# Shaping a minibinder against Cas2

A tryptophan on a loop offers its broad ring at one edge of this binding site, beside strands bearing both hydrophobic and charged side chains. The target is the CRISPR-associated endoribonuclease Cas2 from Chlorobaculum tepidum, and the binder has three helices and 83 residues.

Target sequence: MLVLVTYDVNTETPAGRRRLRRIAKTCQNYGQRVQFSVFECNVDPAQWVKLRSKLLNEMDPKLDSLRFYFLGSNWQGRVEHEGAKEPRDLEGTLIL

Starting binder: DVVEKERRQLLGFAKLVIKRLKAVDASPKAKEAFGLEIVRDVAEAMIRRLRRRFGKGAKKYVRRFKRAARKILRMVARELRNQ

Predicted structure:
């Protein structure tokens, strides 16, 4: 299964900077960086369970967010979101 | 130029998303919707980083980047629709 992992970590503190490093390193073990805070991970279901569990343990759900976009051969079009939610700017939203 | 660097990064990412979704066995309409969702969400994250980085001075950078991002989103829609 092919998963885009995106993360937004609060780095205002040294603890946050450490979380960012750990999250990036965990993602590097399962995939390749494709943007600043985005990894493309090619994993089987067992690897996905481990990857997801590690990322959830490393994040702070009050300060950080994770999103997962599922693109693999068993395409589901599924998005999962964990952690802090960012307000949407409805008037400034990037709409076609 | 800060905006041009961000634009190039988003464009490269959008092209990757298009490539991955073209390889998926699903309807063009479903791929278009999902591709737009992914690229838009990443673009919005890039906007949040610009606002945090530049604070009060971010408005002109964000406005210019949004204009570029909208063009990239139209390209994503067109490319996934035309497969």
């Amino acid at each position: 299964m092919l998963v885009l992992v995106t993360y937004d970590v609060n780095t205002e503190t040294p603890a946050g900077r450490r979380r960012l490093r750990r999250i990036a390193k965990t993602c590097q073990n399962y995939g390749q960086r494709v943007q600043f805070s985005v990894f493309e991970c090619n994993v089987d279901p067992a690897q996905w369970v481990k990857l997801r569990s590690k990322l959830l343990n490393e994040m702070d759900p009050k300060l950080d967010s994770l999103r997962f976009y599922f693109l693999g051969s068993n395409w589901q079009g599924r998005v999962e979101h964990e952690g802090a939610k960012e307000p949407r700017d409805l008037e400034g939203t990037l709409i076609l | 130029d800060v905006v041009e660097k961000e634009r190039r990064q988003l464009l490269g990412f959008a092209k990757l998303v298009i490539k991955r979704l073209k390889a998926v066995d699903a309807s063009p309409k479903a791929k278009e919707a999902f591709g737009l969702e992914i690229v838009r969400d990443v673009a919005e994250a890039m906007i949040r980083r610009l606002r945090r980085r530049f604070g009060k001075g971010a408005k002109k950078y964000v406005r210019r980047f949004k204009r570029a991002a909208r063009k990239i989103l139209r390209m994503v829609a067109r490319e996934l629709r035309n497969q």

All structures and binding outcomes here are computed, not measured. Names such as W75 denote target residues, while binder residues go by position. Each mutant is made from, and compared with, the parent: the best design so far.

## The strands and the tryptophan loop

Q: Does swapping F to M at position 13, R to Y at 49 and R to K at 52 improve recognition? The phenylalanine rests on L4, V34 and V38, and arginine 49 on F36.

A: No, predicted recognition worsens sharply. No reliable binding arrangement emerges, so contacts cannot explain why.

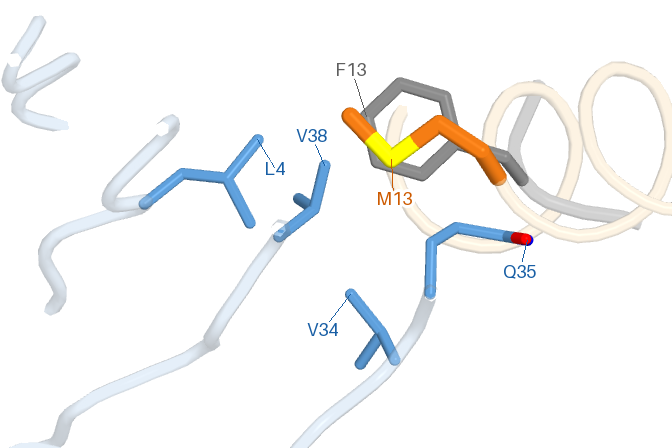
F to M at position 13 is shown near L4, V34 and V38, with the old side chain gray, the new orange and target residues blue. These views use one predicted model apiece and draw its polar contacts as dashes; the description keeps to bonds found in a majority of the models.

Q: Would V to M at position 24, A to V at 30, R to K at 48 and R to L at 49 mature affinity? The first two originally touch W75, arginine 48 pairs with D8, and arginine 49 meets F36.

A: No, predicted affinity erodes badly. The methionine meets L71, and positions 24, 26 and 34 lose W75, perhaps through crowding around its ring.

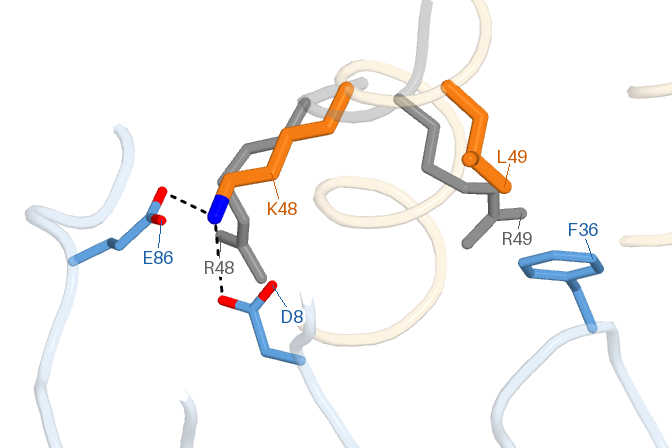
R to K at position 48 and R to L at 49 appear with D8, F36 and E86.

Q: Tighter or looser after V to S at position 24, F to Y at 34, E to K at 44 and R to K at 74? The valine touches W75, the phenylalanine nestles among Y69, L71, W75 and V79, and the glutamate pairs with R88.

A: Neither, really, as modelled. The binder shifts, with serine hydrogen-bonding to W75, tyrosine to the F70 and R78 backbone, and lysine 44 pairing with D89. Losses elsewhere may offset these gains.

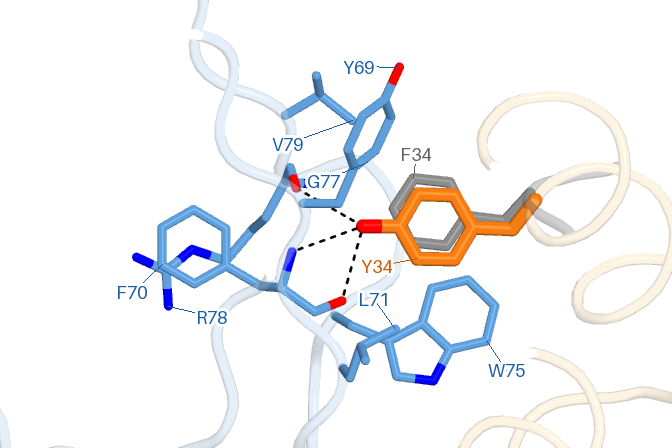
F to Y at position 34 appears among Y69, F70, W75 and R78.

## Around D8 and the target's tail

Q: Does swapping A to M at position 45, Y to K at 61 and R to K at 74 improve recognition? The arginine grazes L96, and the others have no steady partner.

A: Yes, predicted recognition improves, and this mutant becomes the parent. Methionine reaches D8 and S37 while neither lysine engages the target, so filling empty space is the likeliest explanation.

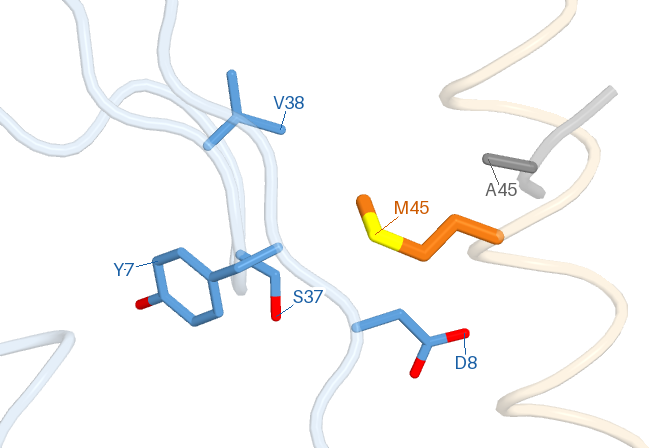
A to M at position 45 appears beside D8 and S37.

Q: Would K to N at position 29, R to F at 40, R to A at 52 and A to F at 69 mature affinity? In this parent, arginine 40 skims L94 through L96, and arginine 52 pairs with D8.

A: No, computed affinity erodes. Phenylalanine 40 lies against R88, T93 and L94, which may not repay the lost salt bridge to D8.

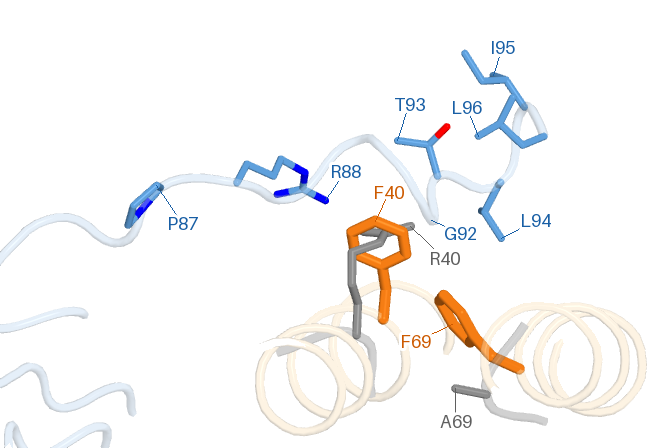
R to F at position 40 and A to F at 69 appear near R88, G92 and L94.

Q: Tighter or looser after D to T at position 25 and F to W at 34? The aspartate has no steady partner, and the phenylalanine contacts Y69, L71, W75 and V79.

A: Much looser, by prediction. Tryptophan adds G77 and R78, but position 38 loses L4 and position 41 stops resting on Y69. The larger ring may displace helix 2.

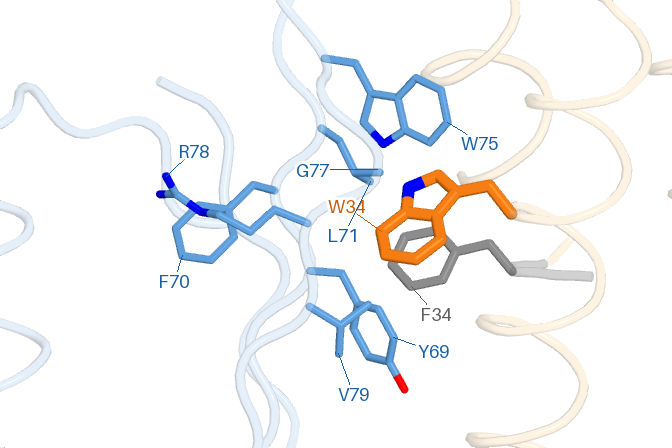
F to W at position 34 appears among Y69, L71, W75 and V79.

Q: Does swapping R to F at position 40, R to V at 49 and A to D at 69 improve recognition? Arginine 40 skims the target's tail, and arginine 49 leans on F36.

A: No, modelled recognition worsens. The binder shifts and phenylalanine finds R88 and L94, but valine loses F36, a plausible cost.

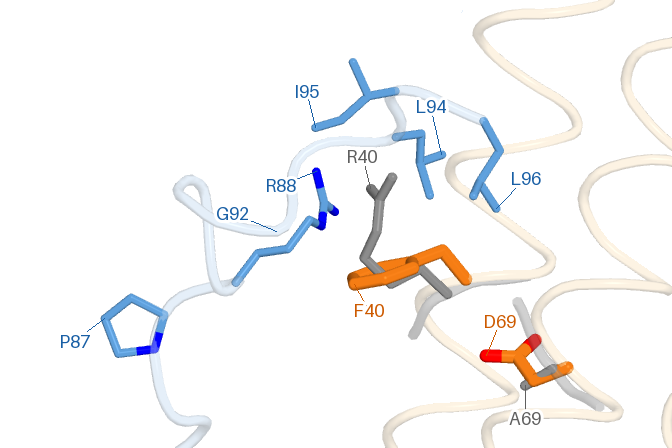
R to F at position 40 and A to D at 69 appear near R88 and L94.

## Across the strands and their flanking loops

Q: Would Q to E at position 9, F to L at 13, D to N at 25 and K to G at 71 mature affinity? The glutamine has a backbone hydrogen bond with Q35, and the phenylalanine covers L4, V34 and V38.

A: No, predicted affinity stays flat. The hydrogen bond goes and leucine keeps only V34, suggesting that the aromatic ring is dispensable.

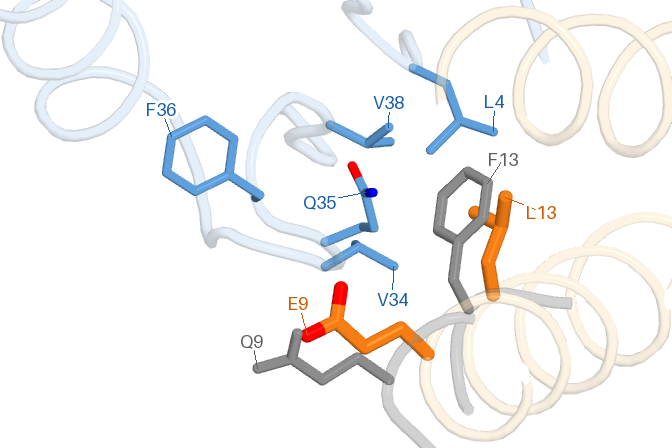
F to L at position 13 and Q to E at 9 appear with V34 and Q35.

Q: Tighter or looser after D to R at position 25, E to R at 37, M to S at 45 and K to G at 60? The glutamate brushes R67, and the methionine lies on D8 and S37.

A: Looser, as computed. Arginine 37 reaches V79 but nears the positive R67. Serine hardly reaches D8, so lost packing is a likely cause.

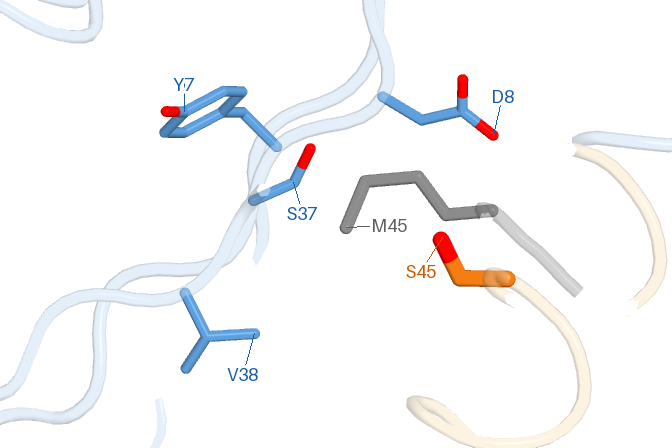
M to S at position 45 appears beside D8 and S37.

Q: Does swapping E to Q at position 6, V to T at 24 and M to A at 45 improve recognition? The valine touches W75, and the methionine D8 and S37.

A: No, predicted recognition worsens. Threonine keeps W75 and adds a hydrogen bond, but alanine has no steady contact, again suggesting that position 45 needs reach.

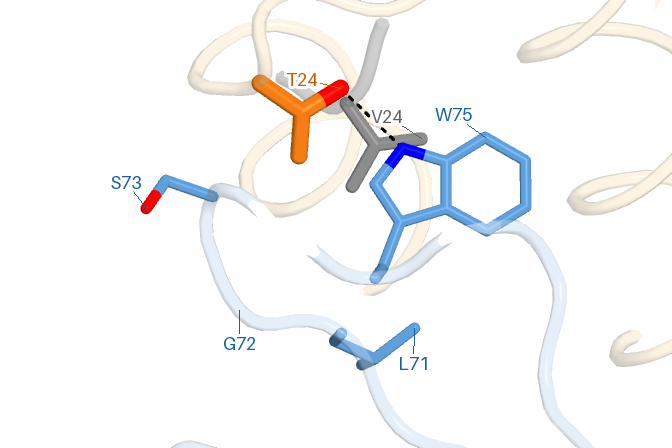
V to T at position 24 appears near L71 and W75.

Q: Would F to W at position 13, R to H at 20, S to K at 27 and K to I at 66 mature affinity? The phenylalanine covers L4, V34 and V38, while the arginine lies along L2 and L71 and pairs with E40.

A: No, modelled affinity falls steeply. Tryptophan keeps the same partners, but histidine offers E40 only a hydrogen bond. Both the lost salt bridge and added bulk could contribute.

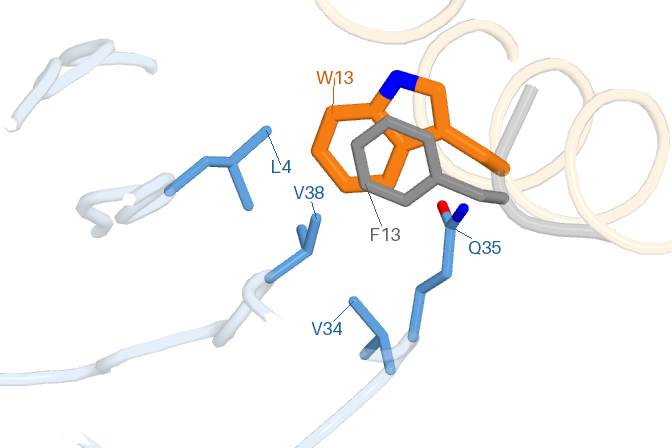
F to W at position 13 appears with L4, V34 and V38.

Q: Tighter or looser after Q to E at position 9 and E to R at 37? The glutamine has its backbone bond with Q35, and glutamate 37 brushes R67.

A: Slightly tighter, by prediction, making this the parent. Arginine touches V79 despite the nearby R67, and position 42 gains Q35 as position 9 loses its bond. The added packing may narrowly outweigh the repulsion.

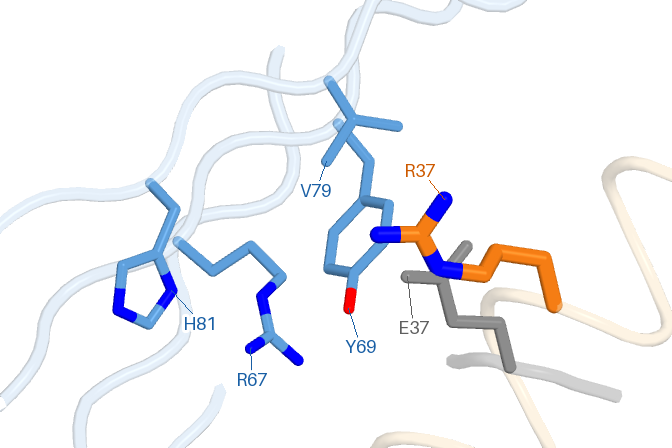
E to R at position 37 appears near R67 and V79.

Q: Does swapping R to Y at position 20, R to S at 40, A to M at 43 and E to Y at 44 improve recognition? Arginine 20 pairs with E40, positions 40 and 43 adjoin L94, and the glutamate hydrogen-bonds to T93.

A: No, computed recognition worsens greatly. Tyrosine 44 adds tail contacts, but tyrosine 20 replaces the salt bridge with a hydrogen bond, hinting again that E40 prefers a positive partner.

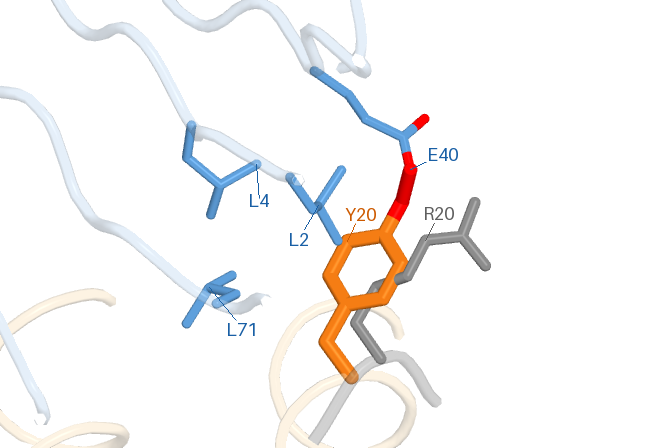
R to Y at position 20 appears with L2, E40 and L71.

Q: Would R to V at position 37, V to K at 42, R to F at 49 and K to V at 74 mature affinity? In order, the old residues touch V79, Q35 with V38, F36, and L96.

A: No, predicted affinity erodes. Positions 37 and 49 lose their partners, and lysine only grazes Q35 and V38, where its charge may fit poorly.

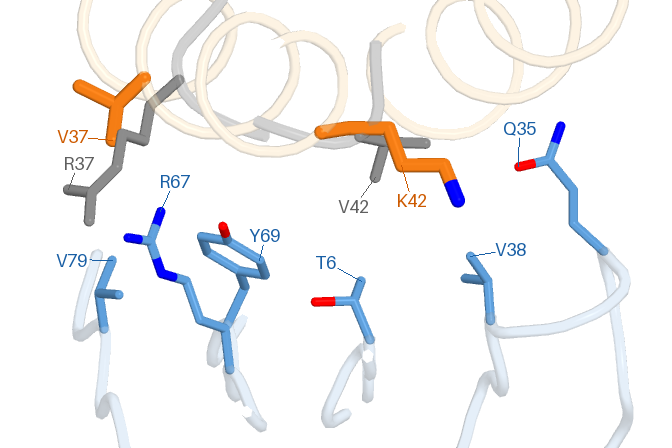
V to K at position 42 and R to V at 37 appear with Q35, V38 and V79.

## From the tryptophan loop to Q35

Q: Tighter or looser after A to W at position 26, A to L at 43, M to N at 45 and R to M at 70? Alanine 26 touches W75, methionine 45 meets S37, and the others skim the target's tail.

A: Neither, really, in the prediction. Tryptophan hydrogen-bonds to the G72 and S73 backbone, positions 43 and 70 settle against the tail, and asparagine reaches D8. These contacts may merely replace those lost.

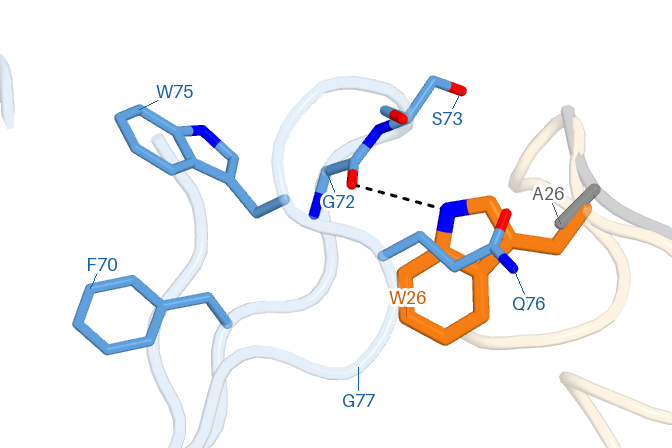
A to W at position 26 appears near G72, S73, W75 and Q76.

Q: Does swapping M to L at position 46 and A to L at 69 improve recognition? The methionine rests on Q35, and the alanine grazes L94.

A: No, modelled recognition worsens. Leucine 46 adds F36, and leucine 69 meets L94 as position 66 loses it. The contacts give no clear explanation.

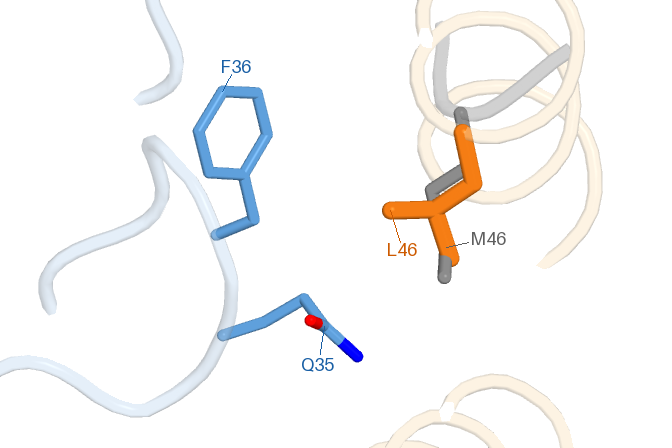
M to L at position 46 appears beside Q35 and F36.

Q: Would F to L at position 13, M to Q at 46, G to K at 57 and K to R at 66 mature affinity? The phenylalanine covers L4, V34 and V38, the methionine touches Q35, and lysine 66 meets L94.

A: Yes, predicted affinity matures slightly, and these swaps are kept. Leucine retains V34, arginine retains L94, and glutamine only brushes Q35. Positions 16 and 21 gain E40 and L71, so helix 1 may sit better, though no single swap can be credited.

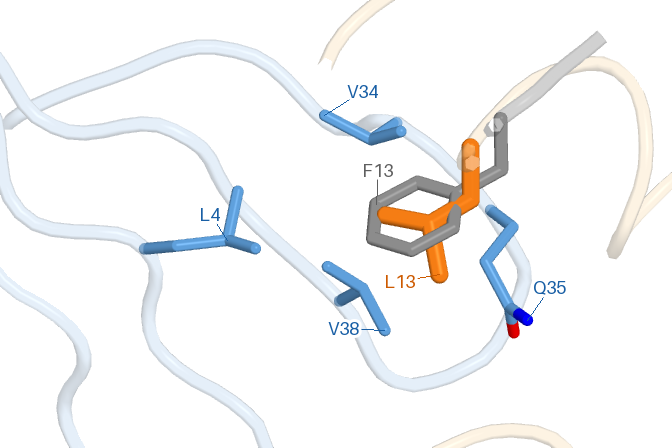
F to L at position 13 appears with L4, V34 and V38.

## The whole interface

That mutant is the best overall, and is predicted to bind far better than the starting design.

Final binder: DVVEKERRELLGLAKLVIKRLKAVDASPKAKEAFGLRIVRDVAEMQIRRLRRRFGKKAKKKVRRFRRAARKILKMVARELRNQ

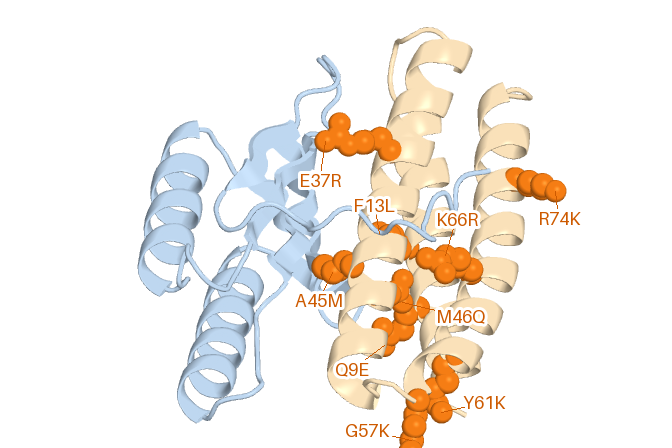
The final complex shows the target in pale blue and the binder in pale orange, with changed side chains as orange spheres.

Because swaps always come in groups, preferences at single positions are inferences. The predictions favor arginine at position 20 to pair with E40, phenylalanine or tyrosine at 34 beside Y69 and W75, and small residues at 24 and 30 around W75. They favor leucine or phenylalanine at 13, valine at 42, and methionine's reach at 45, where asparagine may also serve. The best design keeps arginines at 48, 49 and 52 facing D8, F36 and E86, along with the untested aspartate at 41 against R67 and Y69.

The predictions disfavor tryptophan at 13 or 34, an uncharged residue at 20, alanine or serine at 45, and replacing arginine 49. Bulky additions facing the target's tail, as at 40 and 69, bring new contacts but no predicted gain in binding.